Side-chain swaps in a minibinder against a Frankia EthD family reductase

The binder covered a largely hydrophobic surface of an EthD family reductase from Frankia, where helices lie beside a beta sheet. Aromatic and aliphatic side chains line this patch, with charged residues around its rim.

Target sequence: MIRWTVFYPKTEGATFDHDYYRDKHIPVFAAALGRSDVEVTRGIDGPHEASATVTFDSLDELKAALAKLDFKFLADDLPNYSTVPGQVQVSETAG

Starting minibinder, 78 residues: SDRETVRKLRRILKGFNADEAAEIFSLALKLTDEEVDELRGVLSKAQREAIKRVKRIFKGFSKDDAIYLFSLVVFSVN

Co-folded model of the target and the binder:
């Protein structure tokens, strides 16, 4: 199982609009993937303010899914919810 | 390695916002060097040079592999 996650950091002075992210940004992202199972989190403690996660059966399926995305639109939408960029982690099940 | 490719890509796209970076990447997959040069009235010199550098980085990569590596940069630097 492959896990794709974007993490947004807790950084002094940074802001993150969780309502916009959940209600406006993520629905566009999910629709582009043809998915309804994007997991969105709000950080309680630790280095991250927010995250979004999608899982795939293989790395090839992840790559095919990413090819469906309009990165220009997604990048243009970033300032509507975050003052800082996110960080992507791609992972596989290890246990 | 993919890490080295990602590092090079981040360095090239430093100084561009996320929207500009996505446009540079998109054009790098579509245009020849000649077509990039024909856009000098539309694109800045910095943008045209960045497009050509990205084209060289992804020479020999499949489109899907290039998109994957770019996705690691666009969400993480801007």

At the start, binder helix 5 made most of the contacts. Its Y68 lay against target L59, L62, K63 and V90, while its F75 reached target W4 and formed a backbone hydrogen bond with target G86. Binder helix 2 covered target F71, K72 and A75. All structures and binding outcomes here are predictions, with no laboratory measurement behind them.

Each design was compared with the baseline, the best design up to that point. Residues belong to the binder unless marked as the target's.

D19→S brought a large predicted gain. The aspartate had formed a salt bridge with target K72 but sat close to the negative charge of target D76. Serine hydrogen-bonded to both, so relief from repulsion probably outweighed the lost salt bridge. The swap entered the baseline.

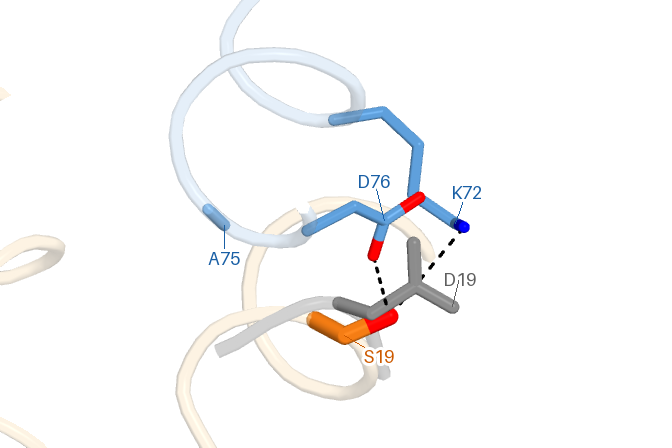
D19→S beside target K72, A75 and D76, with the old side chain gray, the new one orange and target residues blue. Throughout, dashed lines are the polar contacts of just the one model drawn; some don't hold up in repeat predictions, and the text doesn't count them.

With F70→L and S76→F, predicted affinity fell sharply. Leucine lost the contact that F70 had made with target F71, and V74 lost its hold on the same ring. The new F76 rested on target Q87. Poorer cover of target F71 is a plausible cause, though neither swap was tried alone.

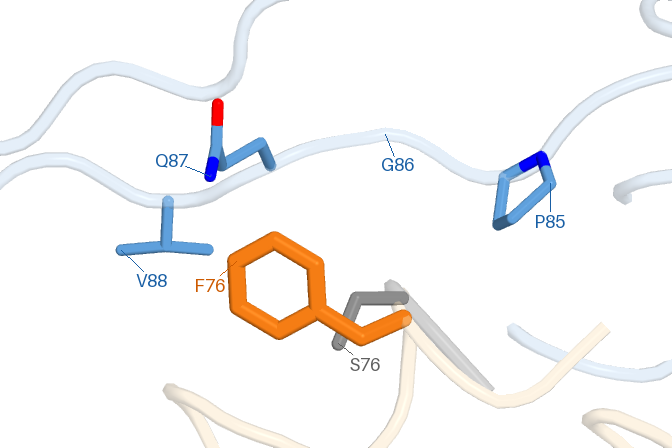
S76→F with target P85, G86, Q87 and V88.

The design carrying Y68→F, F75→T and S76→H scored far below the baseline. It could not be placed reliably on the target, so its contacts are unknown. Threonine removed a ring that had met target W4, F71 and L74, which may have mattered, but the other swaps could share the blame.

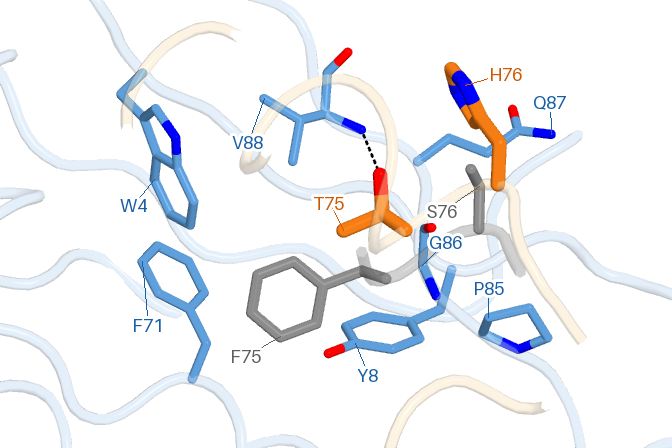
F75→T and S76→H with target W4, Y8, F71 and P85 through V88.

Combining S19→P with D65→T gave a large predicted loss. Proline lay against target A75 and D76 without serine's hydrogen bonds, and threonine only grazed target K63, where aspartate had made a salt bridge. Both swaps removed polar partners for the charged rim, and either could have been costly.

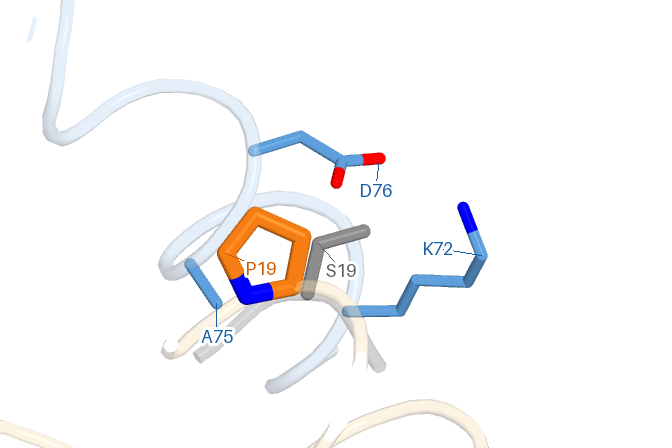
S19→P near target K72, A75 and D76.

A18→I together with F75→Y made a much poorer predicted binder. Isoleucine kept the contact with target A75 and added target L78. Tyrosine settled against target G86 and V88, giving up target W4, F71 and L74 as well as the backbone hydrogen bond. That shift may explain the loss, but either swap could have caused it.

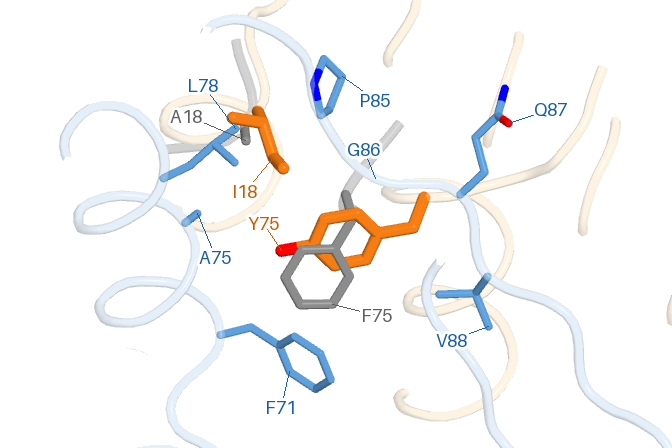
F75→Y and A18→I with target F71, A75, L78 and P85 through V88.

N78→M lowered predicted affinity. Asparagine had touched target P85, and methionine extended that reach to target A75 and L78. Elsewhere, however, E23 parted from target K72 and S71 from target L66. Extra contact at the tail may have come at the expense of how the helices sat.

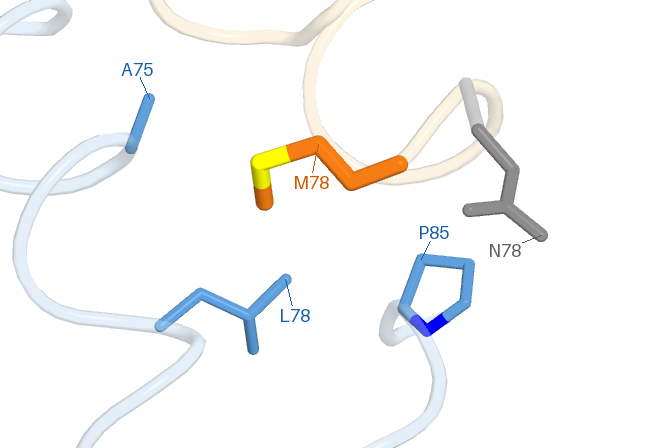
N78→M beside target A75, L78 and P85.

N78→V scored below the baseline too. Valine left target P85 and merely brushed target Y8, while A18, Y68 and S71 lost contact with target A75, V90 and L66, respectively. Again, a swap at the chain's end seemed to disturb distant packing.

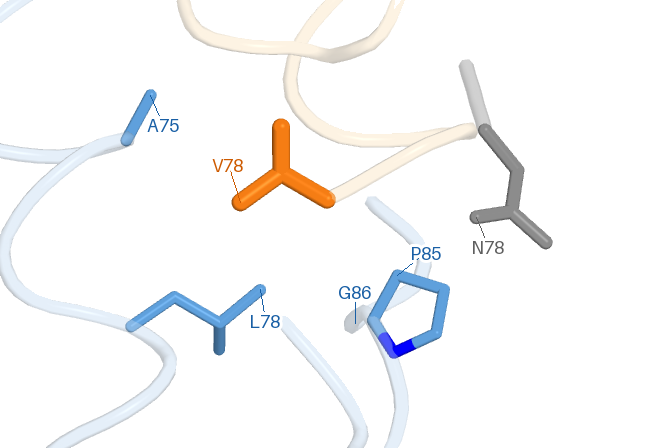
N78→V with target A75, L78, P85 and G86, the old binder overlaid on the new pose.

Predicted affinity dropped steeply with Y68→S and L72→I, and no dependable model of the complex emerged. Y68 had spread across target L59, L62, K63, L66 and V90, whereas L72 had only skimmed the sheet. Serine cannot fill the space of an aromatic ring, making it the likelier, though unproven, cause.

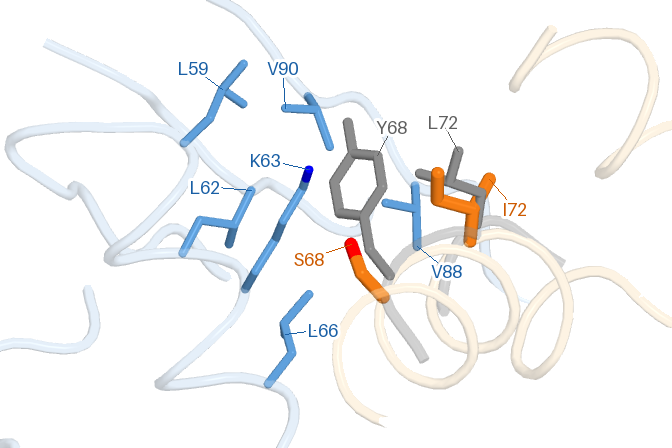
Y68→S and L72→I with target L59, L62, K63, L66, V88 and V90.

D33→Y, D64→E and F75→P together produced a predicted loss. Position 33 had no lasting target contact before or after, and position 64 stayed at the fringe. Proline kept the backbone hydrogen bond to target G86 but traded target W4, F71 and L74 for the target's loop at P85 and G86. The missing ring seems the most likely explanation.

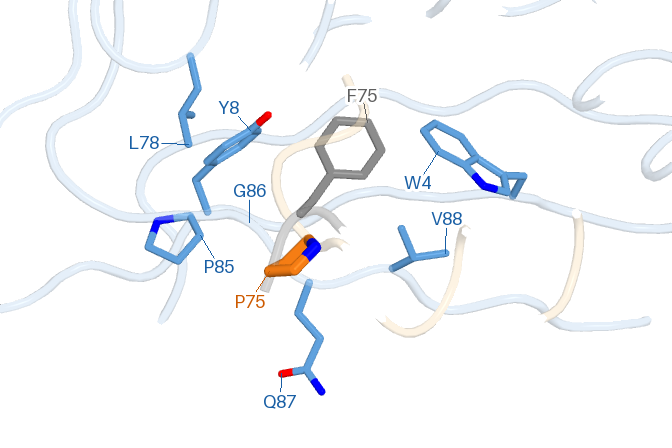
F75→P with target W4, Y8, L78 and P85 through V88.

Pairing D64→E with I67→S gave a large predicted gain. The longer glutamate now lay against target K63 and A67, its charge suiting the lysine. Serine kept isoleucine's contacts with target L66 and A67 but released target F71. Meanwhile F25 reached target F71, binder K63 met target A67, and S71 hydrogen-bonded to target W4. A smaller residue at 67 may have let the helices settle better, although the credit cannot be divided. Both swaps joined the baseline.

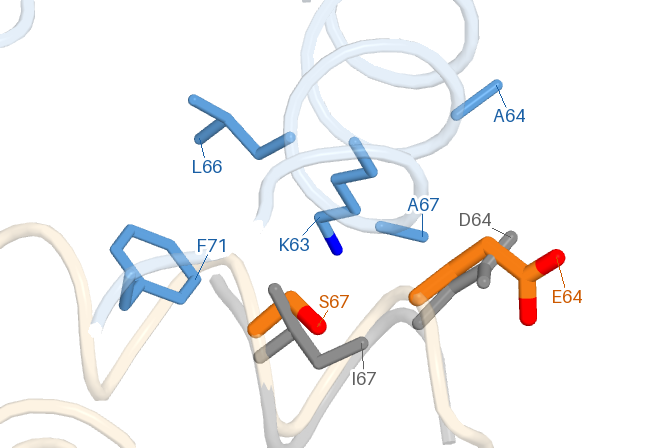
I67→S and D64→E with target K63, A64, L66, A67 and F71.

V77→L left predicted affinity about unchanged and was not kept. Either side chain made only glancing contact with target P85, so the extra carbon apparently had little to act on.

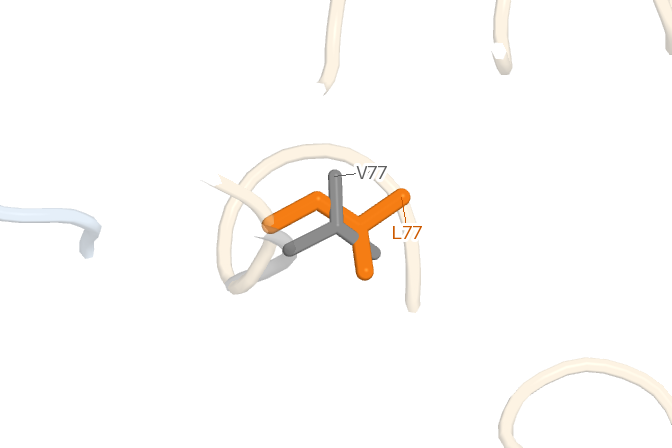
V77→L, with no target residue near enough to draw.

The design with E23→W and S71→F scored far below the baseline. Tryptophan still touched target K72 but offered it no opposite charge. The new phenylalanine added contact with target V88 but could not make serine's hydrogen bond to target W4. A18, E64 and Y68 each lost some packing, suggesting that the added bulk shifted the binder.

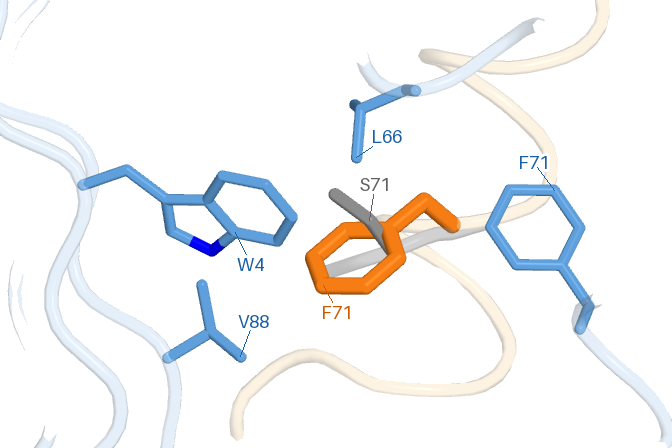
S71→F among target W4, L66, F71 and V88.

A large predicted loss followed F25→I and V74→S. Both original side chains had rested on target F71, and neither replacement held any steady contact with the target. As with the design containing F70→L, uncovering this hydrophobic ring appeared expensive.

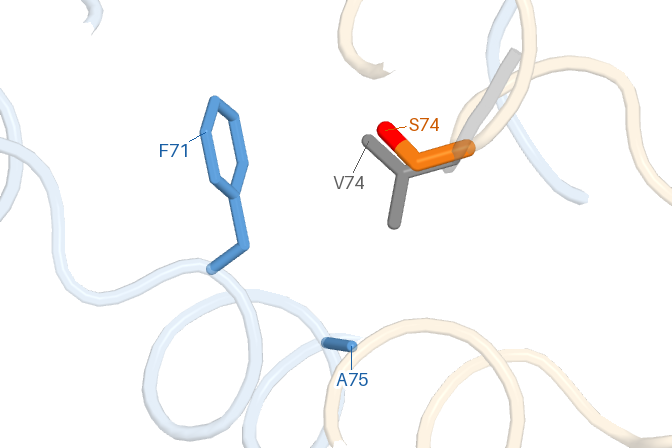
V74→S near target F71 and A75.

S19→K, F70→Q and N78→L made a far poorer predicted binder. Lysine touched target D76 but lost serine's hydrogen bonds and brought positive charge toward target K72. Glutamine stayed on target F71, a polar group in place of an aromatic partner, while A22 and F25 came away from that ring. Leucine only brushed target L78 and P85. Any of these changes could have contributed.

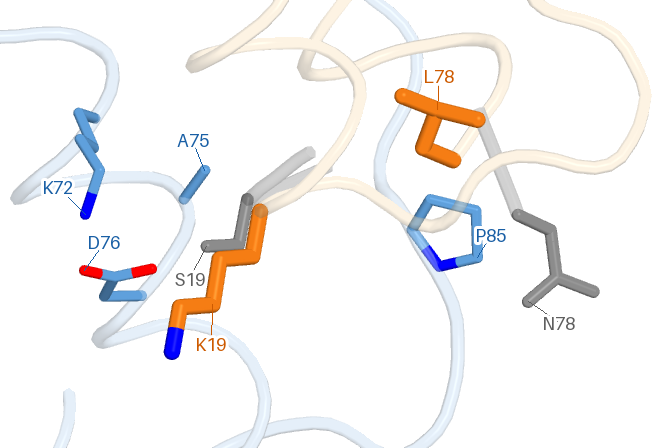
S19→K and N78→L with target K72, A75, D76 and P85.

With N78→P alone, predicted affinity fell. The residue moved from target P85 to target V6 and F29, and S71 lost both its packing and its hydrogen bond with target W4. The tail's new contacts apparently did not repay those given up.

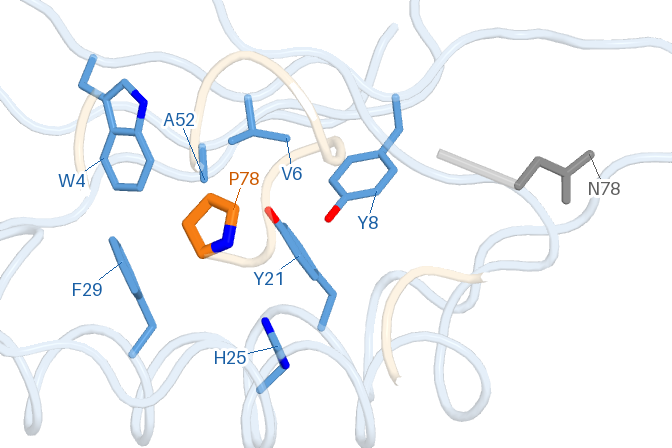
N78→P with target W4, V6, Y8, Y21, H25, F29 and A52, the old binder overlaid on the new pose.

With F75→Y, V77→L and N78→P together, predicted affinity rose, and all three entered the baseline. Tyrosine kept the contact with target W4 and the backbone bond to target G86 while extending across target V6 and V88. L77 and P78 lay loosely by target L78 and P85, and S71 again lost its bond to target W4. Broader cover of the sheet may explain the gain, but tyrosine cannot take sole credit. Alongside A18→I on an earlier baseline, it had sat differently and been part of a large predicted loss, so context seemed to matter.

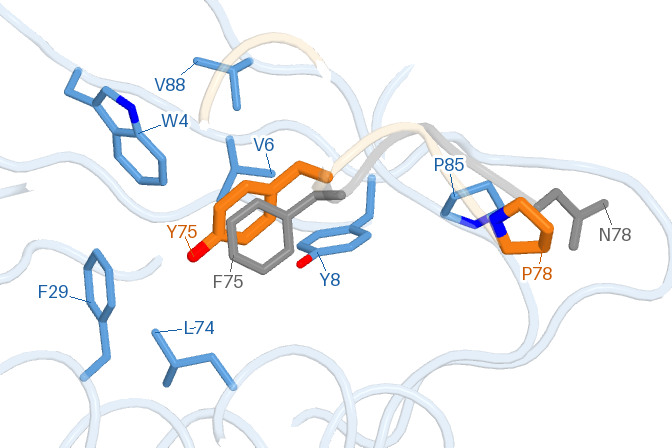
F75→Y and N78→P with target W4, V6, Y8, F29, L74, P85 and V88.

S76→A scored about level with the baseline and was not adopted. Serine and alanine both just skimmed target P85, G86 and Q87, suggesting that the hydroxyl contributed little.

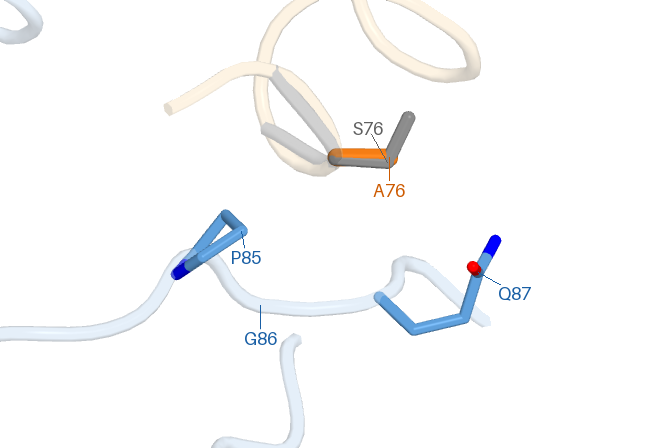
S76→A beside target P85, G86 and Q87.

The best design overall carried D19→S, D64→E, I67→S, F75→Y, V77→L and N78→P. It was a far better predicted binder than the start, and its interface was modelled with confidence.

Final sequence: SDRETVRKLRRILKGFNASEAAEIFSLALKLTDEEVDELRGVLSKAQREAIKRVKRIFKGFSKEDASYLFSLVVYSLP

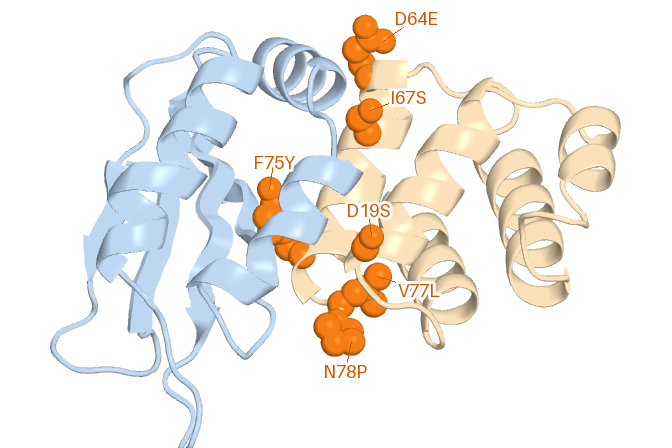
The whole final complex, with the target pale blue, the binder pale orange and side chains that differ from the start as orange spheres.

Against this target, the predictions favor aromatic anchors on helix 5: Y68 against target L59, L62, K63, L66 and V90, and a ring at 75 that meets target W4 while its backbone bonds to target G86. They also favor a hydrophobic collar of A22, F25, F70 and V74 around target F71. Designs that shrank these anchors or thinned the collar all lost predicted affinity, though always with several swaps at once.

At the rim, the predictions prefer a small, neutral hydrogen-bonding residue at 19, between target K72 and D76, and acidic residues at 64 and 65 near target K63. Serine suited 67 and 71 in the best design, while bulky rings at 71 or 76 appeared only in much poorer predicted binders. Position 77 tolerated valine or leucine. Lone nonpolar swaps at 78 are best avoided, since proline there was favored only in company with Y75 and L77.